Researcher: The target is 1-(5-phosphoribosyl)-5-((5-phosphoribosylamino)methylideneamino)imidazole-4-carboxamide isomerase from Pseudomonadota, possibly just one domain of it, and the binder is a nanobody.

Target sequence: MKNTAPTKVHLHKKSKILNIAFAHKSYQLPAEFLRVHSPSAEAQGYDQVVLVTGKMDVGIKELELSGNYGIRITFDDGHDTGIFTWNYLADLGENQKALWDTYLKKLEEENQSRDPHTQPLFFTPQSP

Starting nanobody: EVQLVESGGGLVQAGGSLRLSCVASGITDTDNLMAWYRQPPGNERDWVATILDGLTDYADSVKGRFTVSRDNAKNTLYLQMNSLEPEDTATYYCWDALNKIWGQGTLVTVSS

Computed backbone of the complex, before any changes:
């Protein structure tokens, strides 16, 4: 785990981008991307992935180190329970395009939106 | 080539304070993730504190007593250790995540 520690972390609040550099590569991770992939309590059904919606306007409020292995990200929607390990951040960066495309496809399949102000409320039972 | 040299260790009575220094020679970006670890006699090396871009975190056992800081102009990492306890006795090492190097360590002995 120590082998993947970053060399720099820079938060761009206005553009809502987390810039993270490792020895071999750097990534620019949008706040919404991080928010919808947060390893948080919203994924408490660890046998199932919870689809997070309505977060297109979310930004990052602050970063806190968690030991020597990652960061806690506090989002401006109040979500602060996710600890992003350095390995996870690197995985997110390396697979950013594919993960984002998968997320968008899942939203469409479940008739959901990134837009926090659009509420296409269909009474669809949520069952595992 | 980057080298890390710790200093400031010594013998101190319980309740006392010490400030450790870690000087980096050979030019590196001073914004690297750097950390302090300690190795108590006969035990494994344990994490103590981390600093990255001004963000800090601490092991629970030292939180509130130890403070990590950095002087970028001097390429120096500090560990201010207050309210020392005998369990803090260890060799203290600094670590540079970019270069993946350790210092040689500085011994801290806290007497009862």
């Amino acid at each position: 785990m120590k082998n993947t520690a970053p060399t720099k972390v820079h938060l761009h609040k206005k553009s809502k981008i987390l810039n993270i550099a490792f020895a071999h590569k750097s990534y620019q991770l949008p706040a919404e991307f991080l928010r919808v992939h947060s390893p948080s309590a919203e994924a408490q059904g660890y046998d199932q992935v919870v689809l997070v919606t309505g977060k297109m306007d979310v930004g990052i409020k602050e970063l806190e180190l968690s030991g020597n292995y990652g960061i806690r990200i506090t989002f401006d929607d109040g979500h602060d329970t996710g600890i992003f390990t350095w390995n996870y951040l690197a995985d997110l960066g390396e697979n950013q395009k594919a993960l984002w495309d998968t997320y968008l496809k899942k939203l469409e399949e479940e008739n959901q939106s990134r837009d926090p102000h659009t509420q296409p409320l269909f009474f669809t039972p949520q069952s595992p | 080539e980057v080298q890390l040299v710790e200093s400031g260790g010594g013998l101190v009575q319980a309740g006392g304070s010490l400030r450790l220094s870690c000087v980096a020679s050979g030019i590196t970006d001073t914004d690297n993730l750097m950390a302090w670890y300690r190795q108590p006699p006969g035990n494994e090396r344990d994490w103590v504190a981390t600093i990255l871009d001004g963000l800090t975190d601490y092991a629970d056992s030292v939180k509130g007593r130890f403070t990590v800081s950095r002087d970028n102009a001097k390429n120096t990492l500090y560990l201010q250790m207050n309210s020392l306890e005998p369990e803090d006795t260890a060799t203290y090492y600094c670590w540079d995540a970019l270069n993946k190097i350790w210092g040689q360590g500085t011994l801290v002995t806290v007497s009862s």

Where is the site?

Modeller: It spans target strand residues T7 to V9, L63, L65, S66 and I71, loop residues N3, A5, P6, A23, G67 and N68, and helix residue W86. Numbering runs sequentially along each chain, without an antibody scheme. The structures and outcomes here are a model's predictions, plausible but untested by experiment.

Researcher: What does D to H at position 57, in the binder's CDR2, do?

Modeller: Computed binding goes down. Neither the starting design nor this variant has a reliable placement on the target, so contacts cannot explain why.

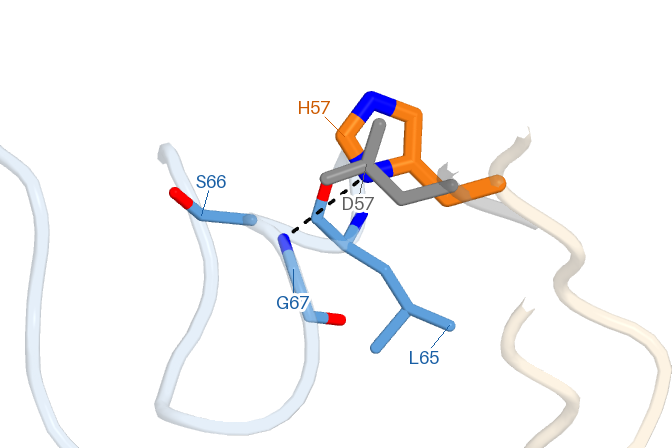
D to H at position 57, with the old side chain gray, the new one orange, and target L65, S66 and G67 blue. Only one of the repeated predictions is pictured each time, with dashes for its possible hydrogen bonds; only those that persist from model to model count as bonds in the text.

Researcher: And K to R at position 100, in CDR3?

Modeller: It is predicted to bind more weakly. The positive charge is preserved, but the placement stays uncertain, leaving no contacts to interpret.

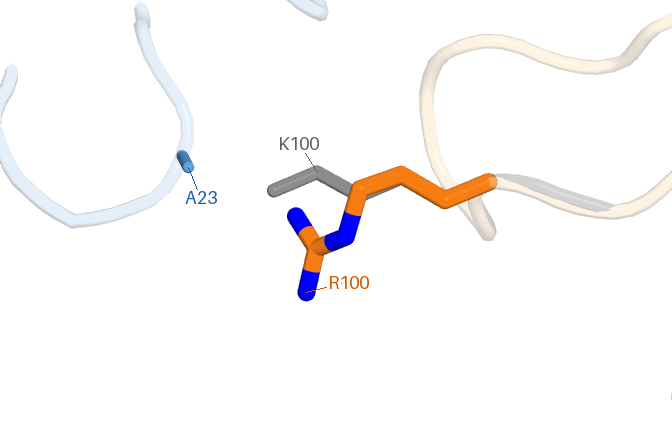
K to R at position 100 near target A23, with the old binder laid onto the new pose.

Researcher: What about T to Y at position 50, in CDR2?

Modeller: This replacement is predicted to weaken binding, again without a dependable pose. The starting design remains the incumbent, the best so far.

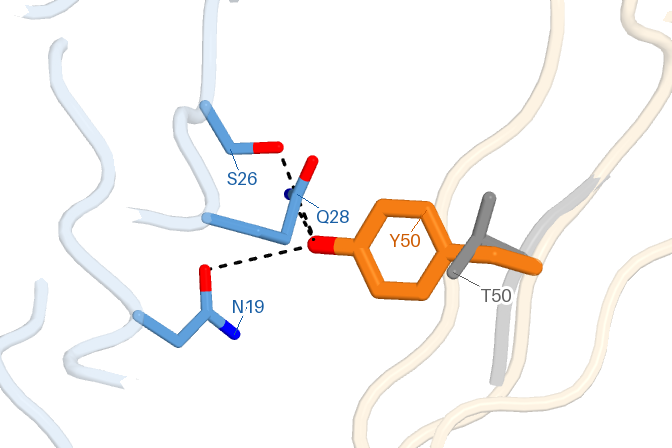
T to Y at position 50 with target N19, S26 and Q28, the old binder overlaid on the new pose.

Researcher: How does D to S at position 53, in CDR2, fare?

Modeller: Computed binding goes up sharply, and this variant becomes the incumbent. The nanobody now adopts a definite pose, with its S53 resting against target V9 and hydrogen bonding to that residue's backbone. A small, neutral hydroxyl probably suits this strand better than a carboxylate, which is costly to strip of water.

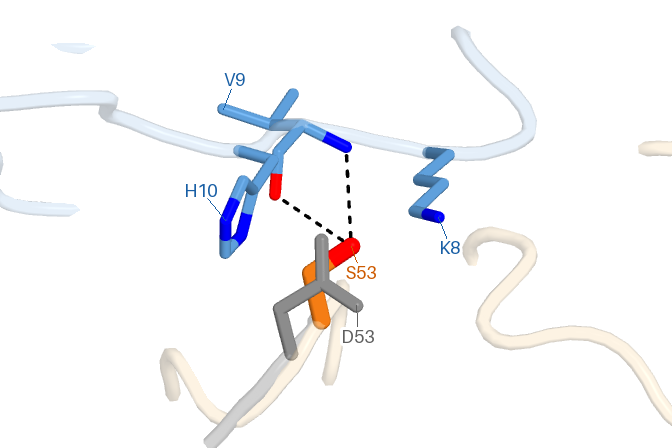
D to S at position 53, with target K8, V9 and H10.

Researcher: With S53 kept, what does N to G at position 32, in CDR1, do?

Modeller: The variant is predicted to bind more tightly and is carried forward. The binder's N32 lies against target T7 and shares a backbone-to-backbone hydrogen bond with it, while glycine keeps only the bond. Its conformational freedom may let the main chains pair with less strain.

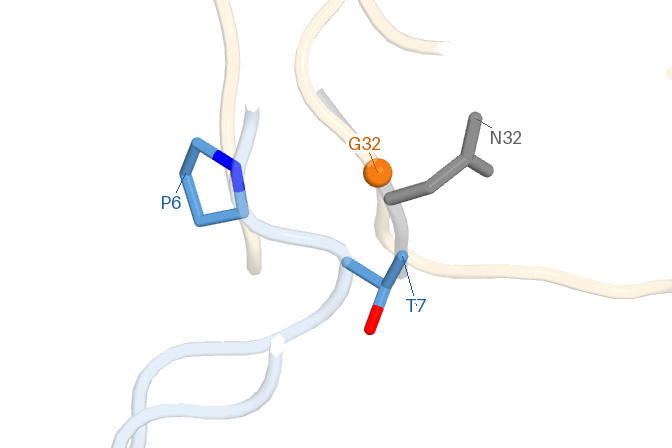
N to G at position 32, with target P6 and T7.

Researcher: And T to S at position 50?

Modeller: Computed binding goes up, so S50 joins the incumbent. Threonine presses against target L65, G67 and N68 and hydrogen bonds to the G67 backbone; serine retains just the bond. Elsewhere, binder D29 meets target T7 and the backbone of binder L98 bonds to target N3, while binder L55 eases off target L65. Removing the methyl group may let the nanobody settle more comfortably.

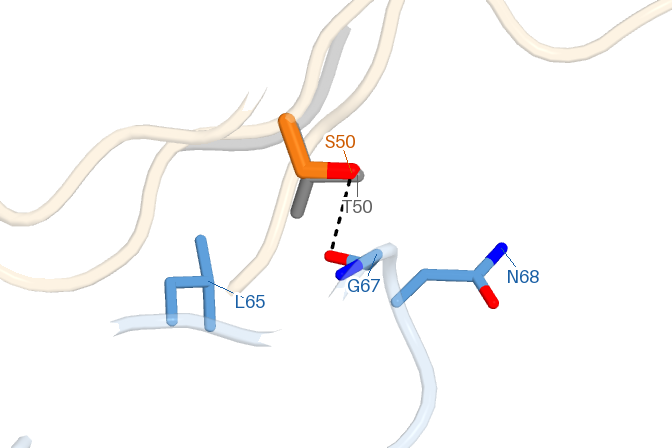
T to S at position 50, with target L65, G67 and N68.

Researcher: What happens with G to L at position 32?

Modeller: It is predicted to bind more weakly. Leucine keeps the backbone bond and adds contact with target T7, but binder L98 loses its bond to target N3. Both asparagine and leucine touch T7 and trail glycine, suggesting that a side chain here costs more than it contributes.

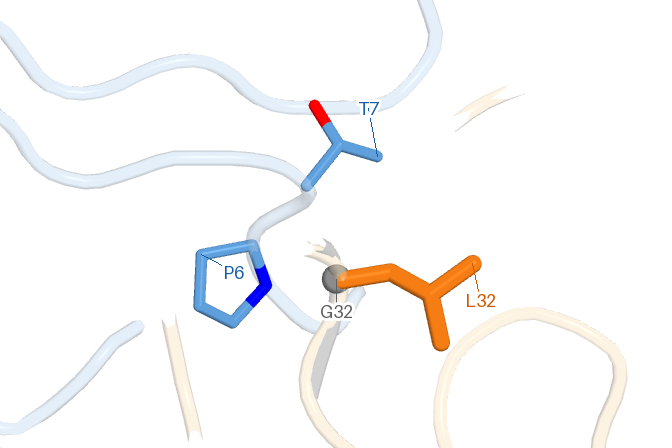
G to L at position 32, with target P6 and T7.

Researcher: And G to D at position 54, in CDR2?

Modeller: Computed binding is essentially unchanged, and the incumbent stays. Neither residue makes lasting contact with the target, which may be why the charge is tolerated.

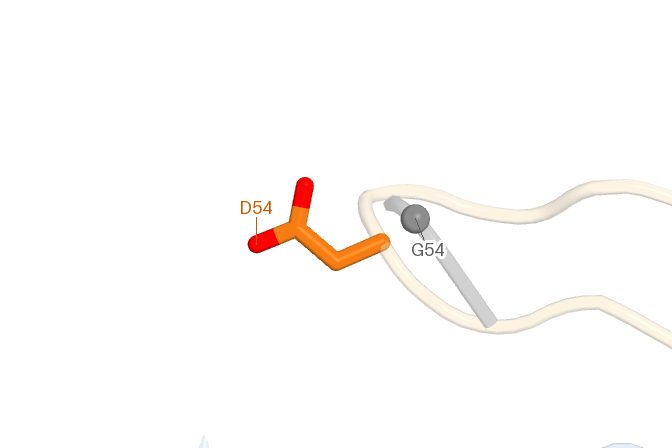
G to D at position 54, with no target residue close enough to draw.

Researcher: What about D to L at position 57?

Modeller: Computed binding goes down steeply. Aspartate lies against target L65 and hydrogen bonds to the G67 backbone, whereas leucine touches both but cannot supply that bond. Binder S50 gains a bond to target N68, and binder L55 meets L65. However, binder L33 loses its backbone bond and packing with target P6, and binder W47 leaves G67. The polar contact at 57 seems to help align the wider interface.

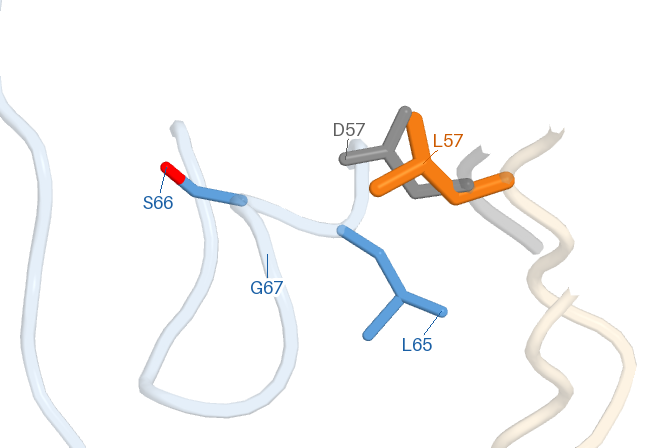
D to L at position 57, with target L65, S66 and G67.

Researcher: How does D to L at position 29, in CDR1, compare?

Modeller: Predicted binding holds about level, so D29 stays. Aspartate touches target T7 and leucine has no persistent partner, suggesting that this contact matters little.

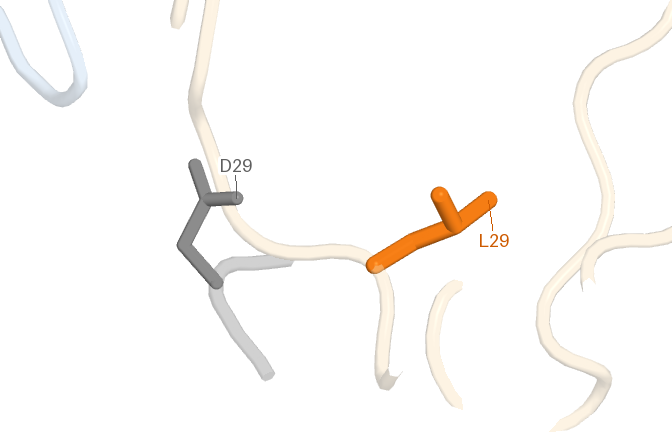
D to L at position 29, with the old binder laid onto the new pose and no target residue near enough to draw.

Researcher: And T to G at position 30, in CDR1?

Modeller: Computed binding hardly moves, and the incumbent stands. Neither threonine nor glycine engages the target consistently.

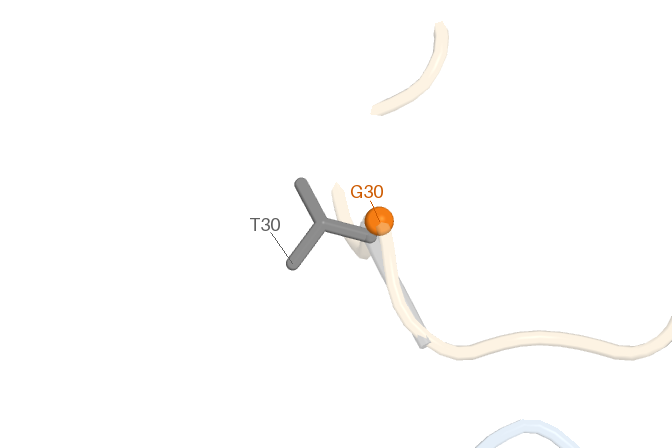
T to G at position 30, with no target residue within drawing range.

Researcher: What does L to I at position 55, in CDR2, do?

Modeller: It is predicted to weaken binding greatly. Leucine only grazes target L63, L65 and I71. Isoleucine sits more firmly against L65, while the bond from binder L98 to target N3 disappears. Branching closer to the backbone might shift the loop, though the contacts do not fully explain so large a drop.

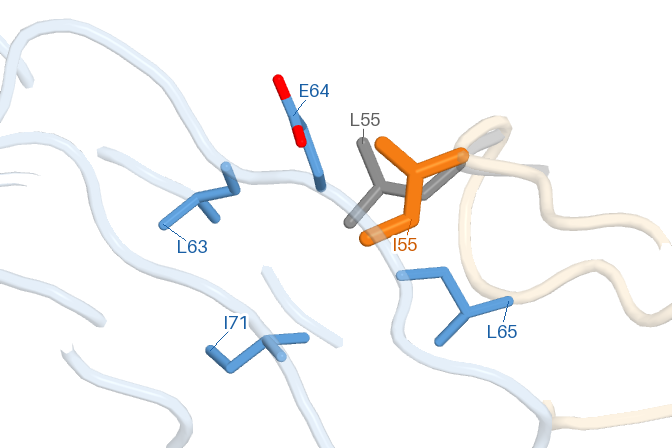
L to I at position 55, with target L63, E64, L65 and I71.

Researcher: And S to R at position 53?

Modeller: This variant is predicted to bind far more weakly. Serine's hydrogen bond and close fit at target V9 give way to an uncertain placement of the whole nanobody. Aspartate also leaves the pose unresolved, so the position appears to need something small and uncharged.

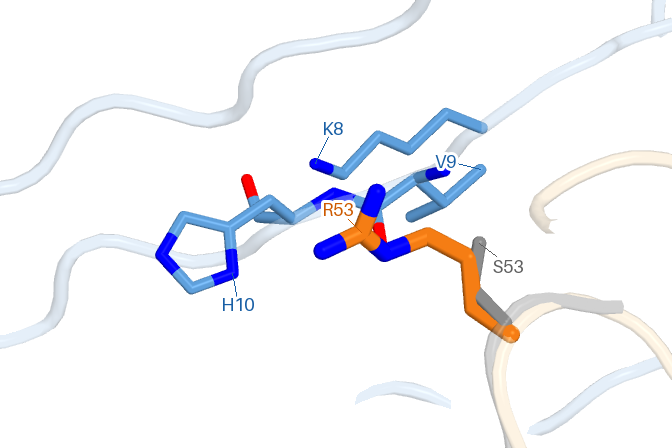
S to R at position 53 with target K8, V9 and H10, the variant laid onto the earlier design's pose.

Researcher: What about S to H at position 50?

Modeller: Computed binding goes down a long way. Serine bonds to the backbone of target G67, but with histidine no trustworthy pose emerges. Limited room is a plausible reason, consistent with the threonine and tyrosine results.

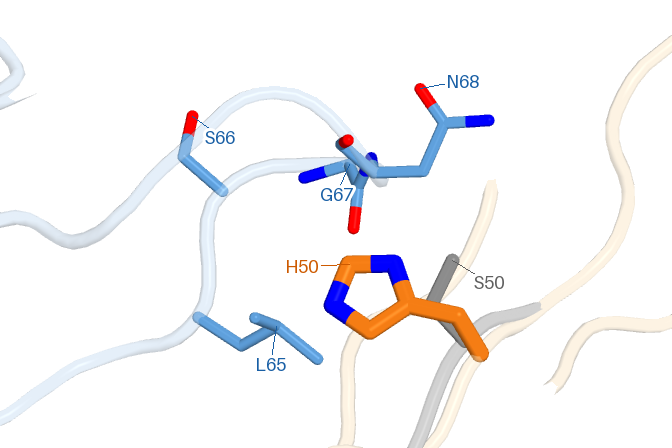
S to H at position 50 with target L65 to N68, the variant overlaid on the earlier design's pose.

Researcher: How does A to I at position 97, in CDR3, fare?

Modeller: The replacement is predicted to weaken binding substantially. Alanine just brushes target A5, while isoleucine leans on A5 and N68, and binder D57 gains packing against target G67. In exchange, binder W95 parts from N68, binder D29 leaves target T7, and binder L98 loses its bond to target N3. The extra bulk probably displaces its neighbours.

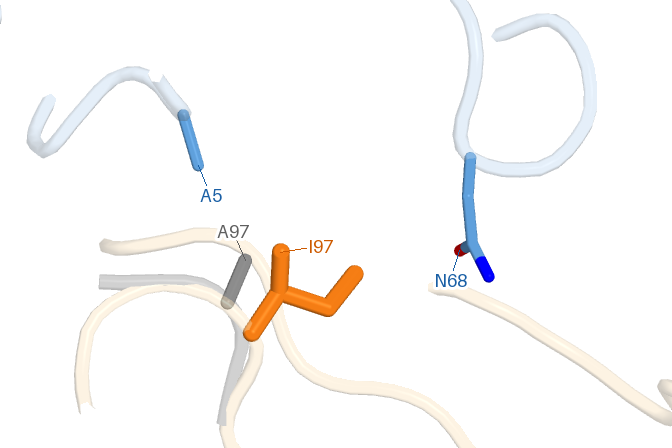
A to I at position 97, with target A5 and N68.

Researcher: And L to Y at position 33, in CDR1?

Modeller: It is predicted to bind much more weakly. Leucine nestles among target P6, N68 and W86, its backbone hydrogen bonded to that of P6. Tyrosine instead contacts target A5, L65 and N68 and bonds to the G67 backbone. The binder also loses the S50 bond to G67, the W95 contact with N68 and the L98 bond to N3. The larger ring likely cannot fit leucine's niche, and may compete with S50.

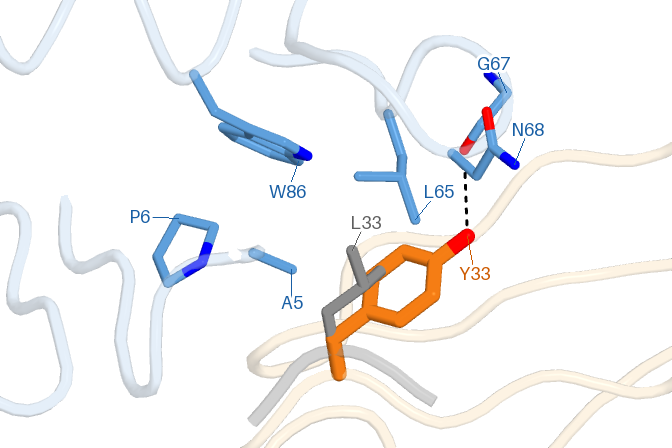
L to Y at position 33, with target A5, P6, L65, G67, N68 and W86.

Researcher: Which design comes out best overall?

Modeller: The incumbent carrying D to S at position 53, N to G at position 32 and T to S at position 50. It has a confidently modelled interface and is predicted to bind far more tightly than the start.

Its sequence: EVQLVESGGGLVQAGGSLRLSCVASGITDTDGLMAWYRQPPGNERDWVASILSGLTDYADSVKGRFTVSRDNAKNTLYLQMNSLEPEDTATYYCWDALNKIWGQGTLVTVSS

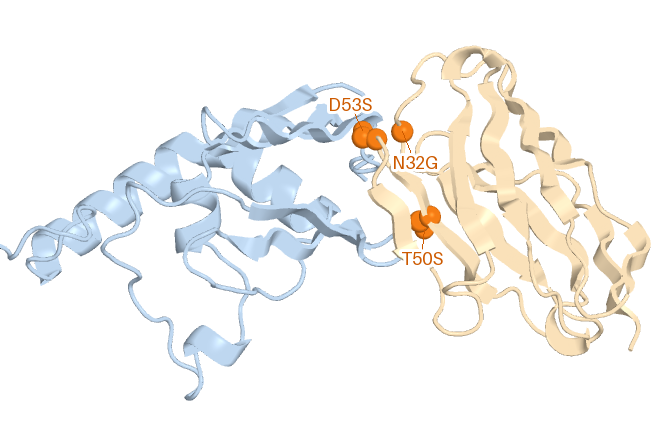
The whole final complex, with the target pale blue, the binder pale orange and side chains that differ from the start as orange spheres.

Researcher: So what does this target want from a binder?

Modeller: The predictions favor hydrogen bonds to the target's backbone: binder G32 to T7, L33 to P6, S53 to V9, and S50 and D57 to G67. That suggests glycine at 32, leucine at 33, small hydroxyl side chains at 50 and 53, and aspartate at 57.

Around these, binder L52 lies against target P6, V9, L65 and W86. Binder Y37 and W95 engage target N68, binder W47 meets G67, and binder L98 reaches N3, T7 and A23, though no replacement tests these positions.

The individual replacements at 29, 30 and 54 make little predicted difference. The predictions favor keeping leucine at 55 and alanine at 97, and avoiding charge at 53, rings at 33, 50 and 57, and leucine at 32 or 57. Added side-chain contact appears to be a poor trade when it disturbs the backbone hydrogen bonds.